# A nanobody against a winged helix-turn-helix protein

Our target was a winged helix-turn-helix domain-containing protein from Methanobrevibacter: MLFDIPLCTIIEDEEISDEELEKLLDELEDLTDEKQDMEIISLLSRSKKRLEVLESLKNENKIPSVISKDINDSSHHISKYLKTLKESGLVVCLNENDKRYRYYSITPKGTKYLNIVKNKK

Our starting binder was this nanobody: QVQLVETGGGLVQPGGSLRLSCAASGFRFRPRERGWARQVPGKGLEWVSYIDNKGDTNYQDSVKGRFTISRDNAKSTVYLQMNSLKPEDTAVYYCATEENELLSSRWKFSWGQGTQVTVSS

The predicted pose of the binder on its target:
């Protein structure tokens, strides 16, 4: 693995410049992006229902009962799908503290990956 | 906690311009995507634009060509230049920021408190 260089070895070099540290942080950020990209694509490719939830939210914020109707699935399953999509950054809950009605919105990240997975034919 | 403060909203006539600013502080990790969403009266929250850490931008179709997102990382600030404003652009505009932990699938999405934009004769 080209990216298995231990950070502690680099950090102990007192002569590392701020520019060199910033470059290393950029490389770690790119590695983090690649890891997240693969995990999200895998999640959405393995789960037609989670993809359908994102599609249901593409143009409109919805409460779980409306999503349940859109994709013809139980509210229990919808809650599970929303939890994993939220943990992956693909949706957000707009009113987390309001227990009566929890509106969900697709995020820009969610739209990006929805398009990627759908456009891969 | 990340603190996001929007400024630059107000009342403007159709065809006018406004420039929104969002200053950020309190990041634990380097911010990734930053963007703007708006709450249109009688409708839900919709994403307007976002910009990633590499400078790549995305726009909702209805604002493309009229709005320009940009960022100034030295000031931790993101901007939305809004030109050729229309009455349908009337909304509360929210700044949003995604923050990722390096080498992790964890992330956090943070919102500002919003700034009102009103386009009216």
């Amino acid at each position: 693995m080209l990216f298995d260089i231990p950070l502690c070895t680099i950090i102990e070099d007192e002569e590392i410049s701020d520019e060199e540290l910033e470059k290393l942080l950029d490389e770690l950020e790119d590695l983090t992006d690649e890891k997240q990209d693969m995990e999200i694509i895998s999640l959405l490719s393995r789960s037609k229902k989670r993809l359908e939830v994102l599609e249901s939210l593409k143009n409109e914020n919805k409460i779980p009962s409306v999503i349940s109707k859109d994709i013809n699935d139980s509210s229990h399953h919808i809650s599970k799908y929303l939890k994993t999509l939220k943990e992956s950054g693909l949706v957000v809950c707009l009113n987390e503290n309001d227990k009566r009605y929890r509106y969900y919105s697709i995020t820009p990240k969610g739209t990006k990956y929805l398009n990627i997975v759908k456009n891969k034919k | 906690q990340v603190q996001l403060v929007e400024t630059g909203g107000g009342l403007v006539q159709p065809g006018g311009s406004l420039r929104l600013s969002c200053a950020a502080s309190g990041f634990r990790f380097r911010p990734r995507e930053r963007g703007w969403a708006r709450q249109v009266p009688g409708k839900g929250l919709e994403w307007v634009s976002y910009i990633d850490n590499k400078g790549d931008t995305n726009y909702q179709d209805s604002v493309k060509g009229r709005f320009t997102i940009s960022r100034d990382n030295a000031k931790s600030t993101v901007y939305l230049q809004m030109n050729s404003l229309k009455p349908e652009d009337t909304a509360v505009y929210y700044c949003a920021t995604e923050e990722n932990e390096l080498l992790s699938s964890r992330w956090k999405f943070s919102w500002g408190q919003g700034t009102q934009v009103t386009v009216s004769s």

Let's begin with the site. One helical stretch of the target was rich in acids, with E22, D26, E29, D30 and D33 set among L25, L28, T32 and Q36. A second region ran from E87 through G89 to V92 and L94. A third held T107, P108 and the basic K109 and K112.

Residues are numbered sequentially along each chain, without an antibody numbering scheme. Every structure and effect here was computed by a predictive model, and none was measured.

## CDR1 and the flanking loops

Trial 1 made the change R30K in the binder's CDR1. The starting design had no reliable placement on the target, so we can't say what the arginine touched. Consider this swap of one positive charge for another, which tended to worsen predicted binding. The variant could not be placed either, so contacts offered no explanation, and R30 stayed.

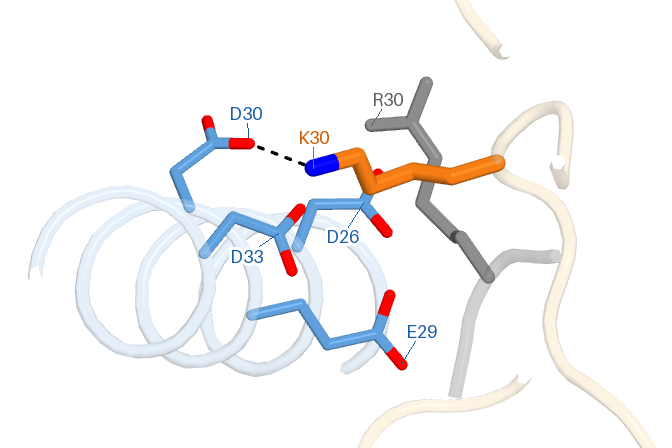
R30K near target D26, E29, D30 and D33, with the old binder laid onto the new pose, the old side chain gray, the new one orange and target residues blue. The close-ups each come from a single predicted structure, whose polar contacts are dashed; some don't hold up in repeat predictions, and the text doesn't count them.

Trial 2 paired N58Q in CDR2 with F109Y in CDR3, again with no earlier contacts to go on. Provided both were present, the binder's predicted hold tightened, and this became the running best. Now there was a credible pose, with Y109 against target V92 and T107 and Q58 grazing target P108. We can't credit either change alone.

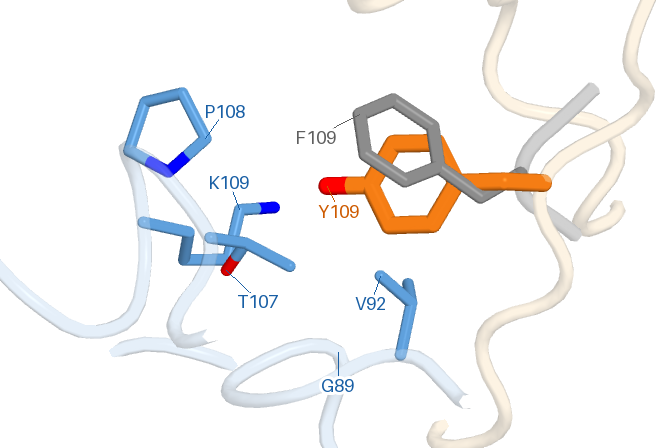
F109Y beside target G89, V92, T107, P108 and K109.

Trial 3 combined L102Y and Y109D in CDR3. L102 had rested on target L28 and E29, and Y109 on target V92 and T107. Judged against the running best, the variant's modelled hold was far looser, and it was dropped. No dependable pose remained. Tyrosine may have crowded the helix, or aspartate may have been a poor replacement for a ring lying on valine.

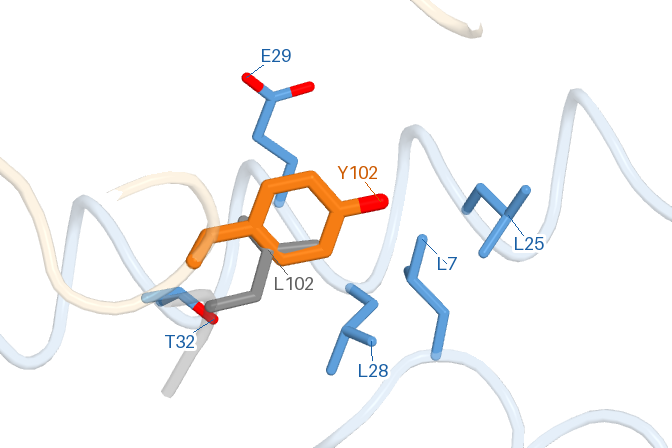
L102Y among target L25, L28, E29 and T32.

Trial 4 tried R30G, at an arginine that now formed a salt bridge with target E29. Following this change, predicted binding was reduced, so R30 stayed. The model could no longer place the binder with confidence. Glycine plausibly cost both the reach to that acid and some of the loop's stiffness.

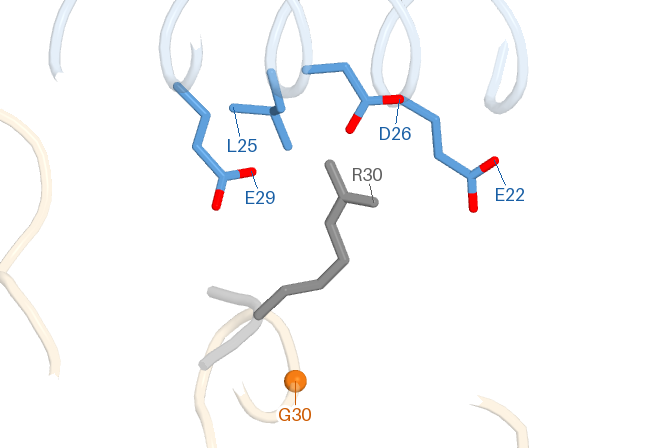
R30G facing target E22, L25, D26 and E29.

Trial 5 removed the hydroxyls from two binder tyrosines, through Y50F in CDR2 and Y109F. Y50 had leaned on target P108, and Y109 on target V92 and T107. In this mutant, predicted binding was preserved, and the running best stood. Both rings kept their partners, suggesting that they mattered more than the hydroxyls. That hinted at a role for N58Q in trial 2, without isolating it.

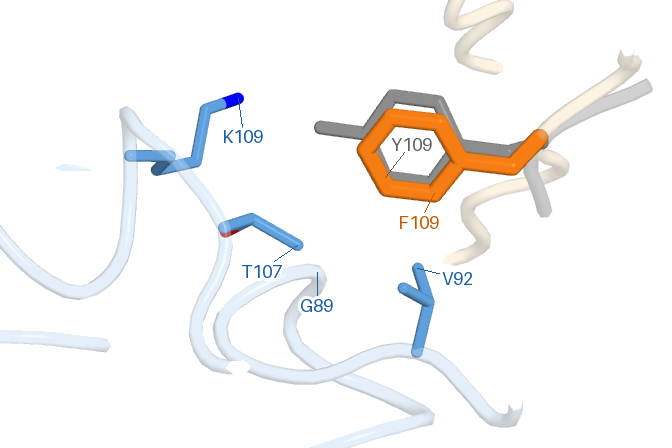
Y109F beside target G89, V92, T107 and K109.

Trial 6 made P31R in CDR1, where the proline had no lasting contact with the target. For predicted binding, the change was neutral, and it was not kept. R31 formed salt bridges with target D30 and D33, but binder R30 lost its bridge to target E29, and binder S105 its hydrogen bond to target E39. The gains and losses may have cancelled.

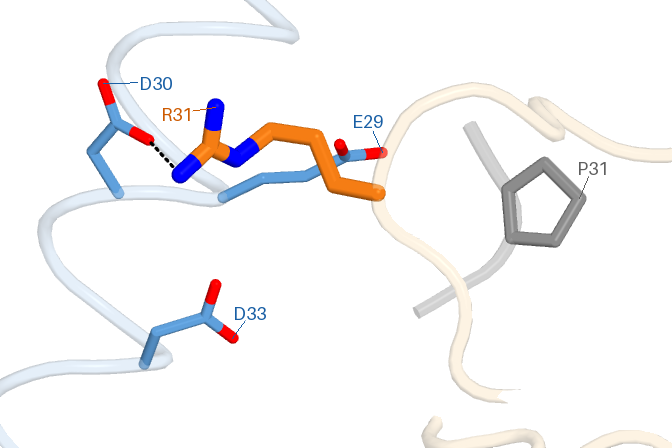
P31R near target E29, D30 and D33, with the old binder laid onto the new pose.

## Around target E87, K109 and Q36

Trial 7 made R106H in CDR3, where the arginine had only brushed target E87. Consider this shorter side chain, which tended to leave predicted binding alone. Histidine settled against target E87, apparently with no net advantage, and R106 stayed.

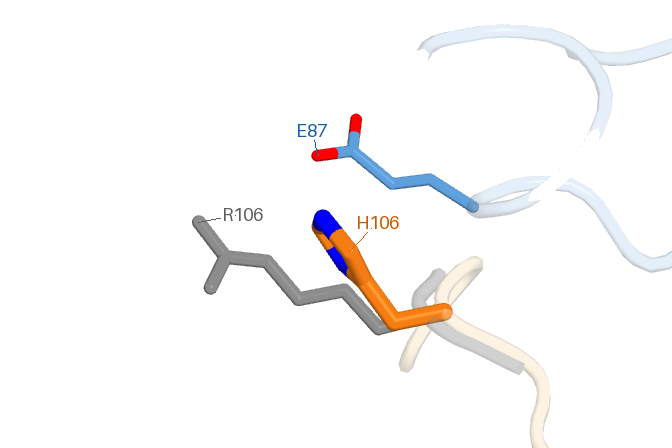
R106H next to target E87.

Trial 8 made E98L in CDR3, at a glutamate in marginal contact with target K109. With leucine present, the binder's predicted hold tightened greatly, giving a new running best. L98 packed against target K109, while binder Q58 settled on target P108 and hydrogen-bonded to its backbone. Binder L103 let go of target L28 and T32, and binder S105 of target E39.

Why would leucine suit a lysine? Much of a lysine side chain is hydrocarbon. Covering that stem was probably worth more than holding a poorly paired acid at the interface.

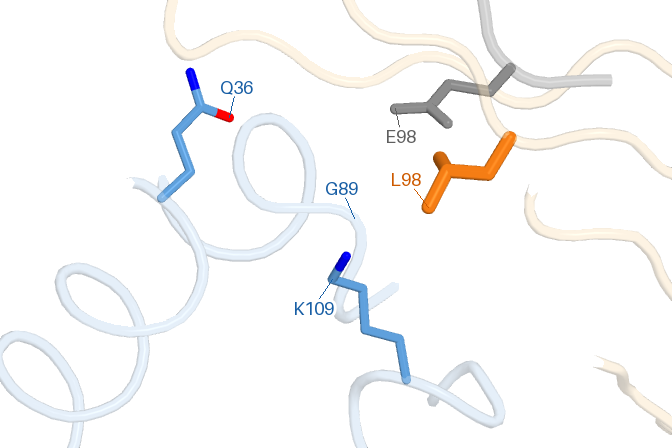
E98L among target Q36, G89 and K109.

Trial 9 made E33W in CDR1, at a glutamate salt-bridged to target K109. Judged against the running best, this variant's predicted hold was far looser, and E33 stayed. W33 lay on target P108, and binder R32 gained packing on target E29 as R30 lost it. Binder Q58 came away from target P108. Unlike E98, this acid had been properly paired, and a bulky neutral ring probably could not replace it.

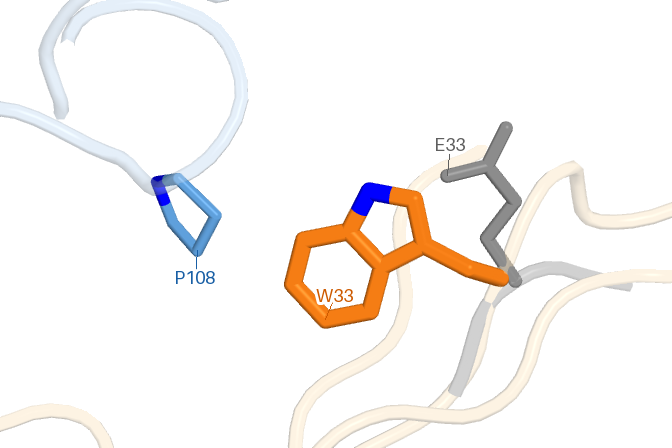
E33W by target P108, with the old binder laid onto the new pose.

Trial 10 combined Y50L with N100Y in CDR3. Y50 had rested on target P108, and N100 had hydrogen-bonded to target Q36. Following these changes, predicted binding was sharply reduced, and neither was kept. L50 still met target P108 and Y100 lay against target T32, but binder E33 lost its bridge to target K109 and Q58 its grip on target P108. The missing ring at 50, the added bulk at 100, or both could have unseated them.

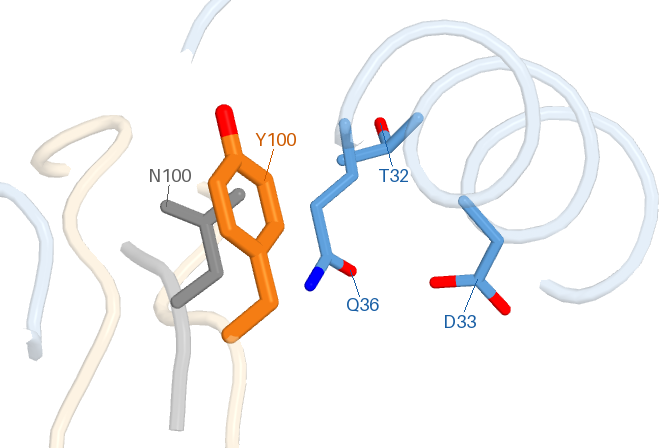
N100Y facing target T32, D33 and Q36.

Trial 11 made W107Y in CDR3. The tryptophan had nestled against target Q36, E87, S88 and G89, hydrogen-bonding to Q36 and, backbone to backbone, to E87. In this mutant, predicted binding was enhanced, and it became the running best. Tyrosine kept all those contacts and added packing on target K109. The smaller ring may simply have fitted the space better.

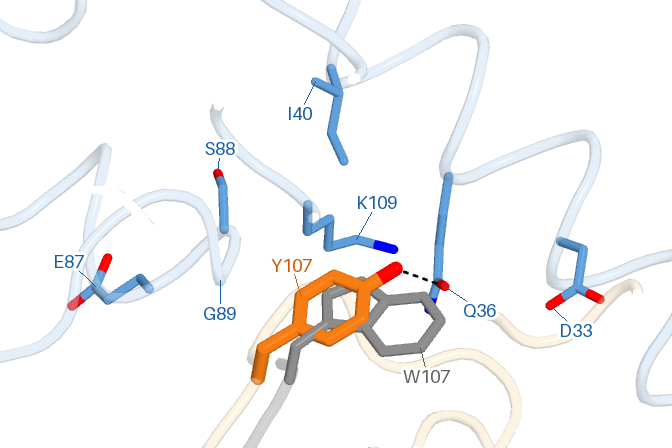
W107Y among target Q36, E87, S88, G89 and K109.

## The acidic helix and its neighbours

Trial 12 made R32I in CDR1, at an arginine salt-bridged to target D33. For predicted binding, the change was strongly detrimental, and it was dropped. I32 found no steady partner. Binder R30 picked up target T32 and D33, and binder N100 bonded to target Q36. However, binder E33 and D52 lost their bridges to target K109 and K112, and framework W47 its hydrogen bond to target S105. A branched, greasy residue beside this polar surface may have disturbed the binder's wider seating.

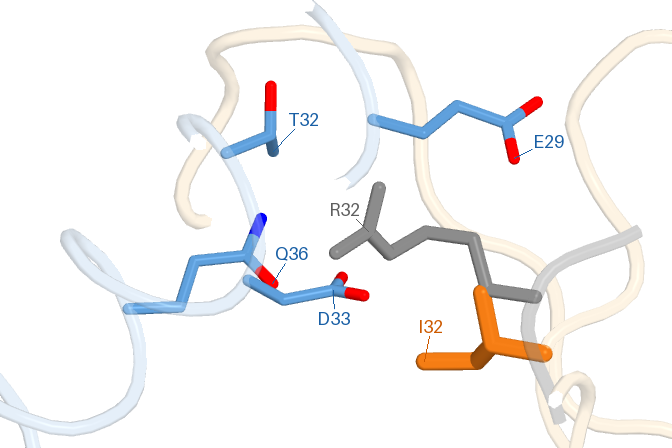
R32I facing target E29, T32, D33 and Q36.

Trial 13 made R30Y, at an arginine then bridging to target D26 and E29. Consider this aromatic replacement, which tended to worsen predicted binding greatly, so R30 stayed. Y30 only skimmed target E29, and the same links from binder E33, W47 and D52 disappeared. New contacts from binder R32 and L103 to target T32, and from binder K54 to target D30, did not compensate. The acids here seemed to favor arginine's long, charged side chain.

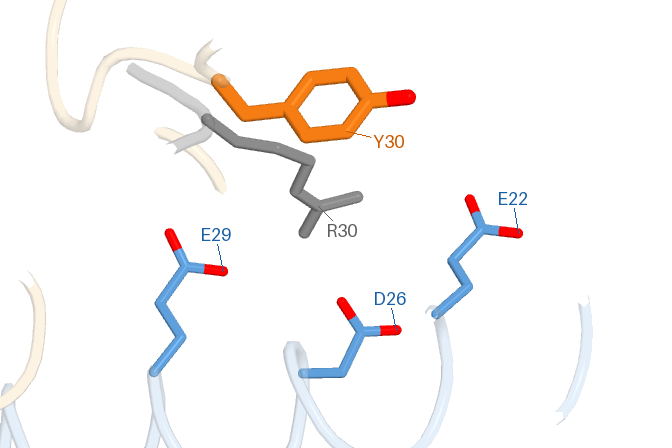
R30Y facing target E22, D26 and E29.

Trial 14 paired R32N with S105G in the binder's CDR3. R32 had bridged to target D33, while the serine had lightly touched target E39 and E87. With both changes present, the predicted hold stayed about the same, and the running best stood. N32 just reached target D33, G105 had no steady partner, and binder N53 lost its hydrogen bond to target D33. So the bridge from position 32 looked dispensable, at least in this pairing, and the trouble in trial 12 may have been isoleucine itself.

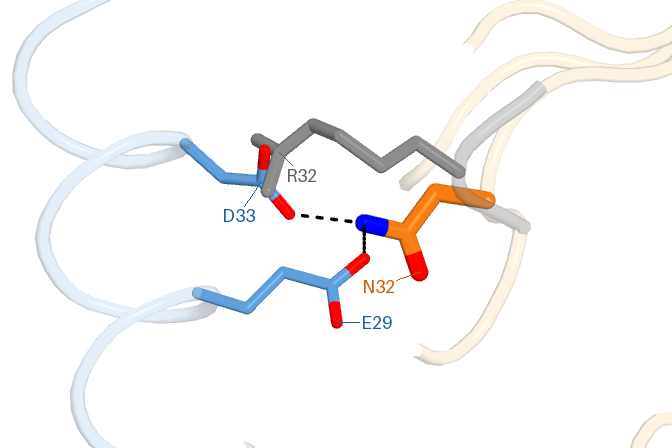
R32N near target E29 and D33, with the old binder laid onto the new pose.

Trial 15 made L98Y, at the leucine lying against target K109. Judged against the running best, the variant's computed hold was far looser, and L98 stayed. Y98 packed against target T107 instead, and binder Y109 lost its hydrogen bond to that threonine. The ring was probably too large for leucine's place beside the lysine.

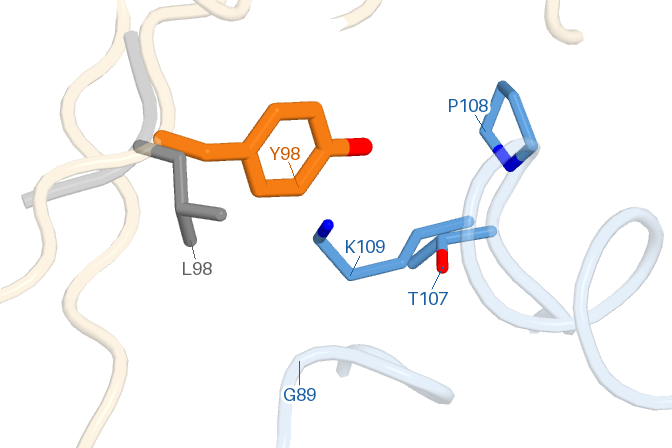
L98Y among target G89, T107, P108 and K109.

Trial 16 made N100V, at an asparagine that by now scarcely reached target Q36. Following this change, predicted binding was enhanced, and valine was carried forward. V100 sat against target T32, while binder R28 gained bridges to target E22 and D26 and packing on target L25. Hydrogen bonds from binder N53 to target D33 and binder Y109 to target T107 were lost. A compact nonpolar group may have suited threonine's methyl and let CDR1 settle along the helix.

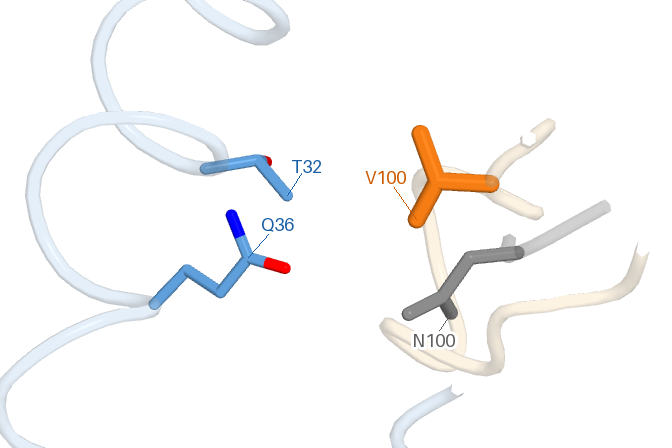
N100V beside target T32 and Q36.

Trial 17 tried R30Y in this new setting. R30 now lay against target E29, bridged to target E29, D30 and D33, and hydrogen-bonded to the backbone of target D26. In this mutant, predicted binding was greatly diminished, and R30 stayed. Y30 packed against and hydrogen-bonded to target E29, but the pose shifted. Binder Y107 gained contacts with target Q36, G89 and K109, while binder R28 lost target E22, L25 and D26. Again, a neutral ring seemed unable to stand in for arginine among these acids.

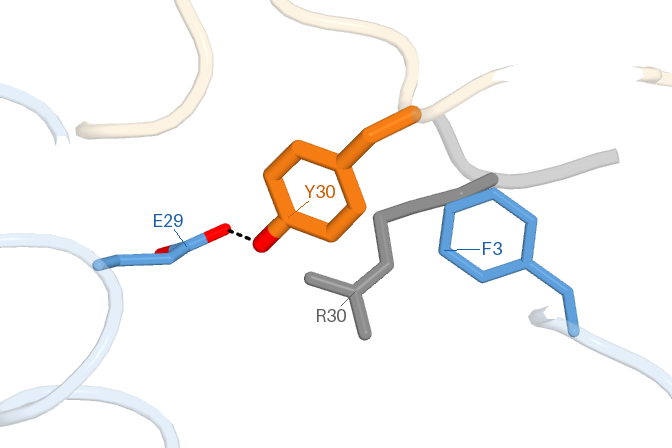
R30Y near target F3 and E29, with the old binder laid onto the new pose.

## The whole interface

The best design overall came from trial 16 and carried N58Q, E98L, N100V, W107Y and F109Y. It had a confidently modelled interface and was predicted to bind far better than the start.

Here is its sequence: QVQLVETGGGLVQPGGSLRLSCAASGFRFRPRERGWARQVPGKGLEWVSYIDNKGDTQYQDSVKGRFTISRDNAKSTVYLQMNSLKPEDTAVYYCATLEVELLSSRYKYSWGQGTQVTVSS

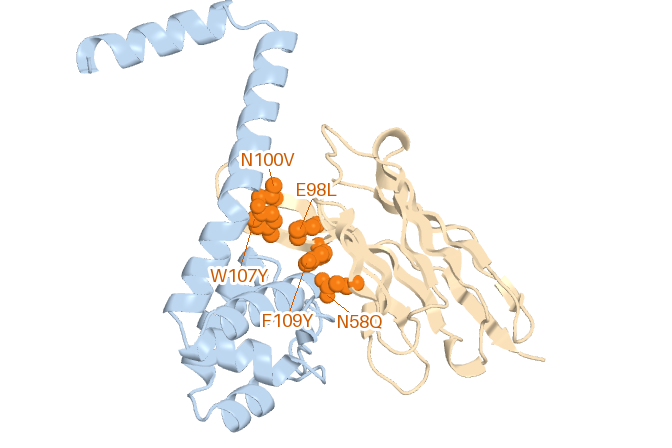
The final complex, with the target pale blue, the binder pale orange and the side chains that differ from the start as orange spheres.

So what does this target want? First, the predictions favored matched charges. Binder R28, R30 and R32 faced the acidic helix, with arginine preferred at 30 over lysine, glycine and tyrosine. Binder E33 and D52 answered target K109 and K112.

Second, they favored modest nonpolar side chains in CDR3: leucine at 98 against target K109 and valine at 100 against target T32, alongside L102 on target L28. Aromatic rings filled out the interface, with binder Y107 by target Q36 and S88, binder Y109 on target V92 and T107, and binder W47 and Y50 joining Q58 around target P108. Binder positions 31, 105 and 106 looked more forgiving, while R28, W47 and D52 were never varied, so their roles rest on modelled contacts alone.

Finally, the predictions argued against tyrosine at binder position 30 or 98, tryptophan at 33, isoleucine at 32 and a poorly paired acid at 98. They also disfavored L102Y with Y109D, and Y50L with N100Y, though only as pairs. Several costly changes made new contacts of their own while breaking others, so judge each side chain by what happens across the whole interface.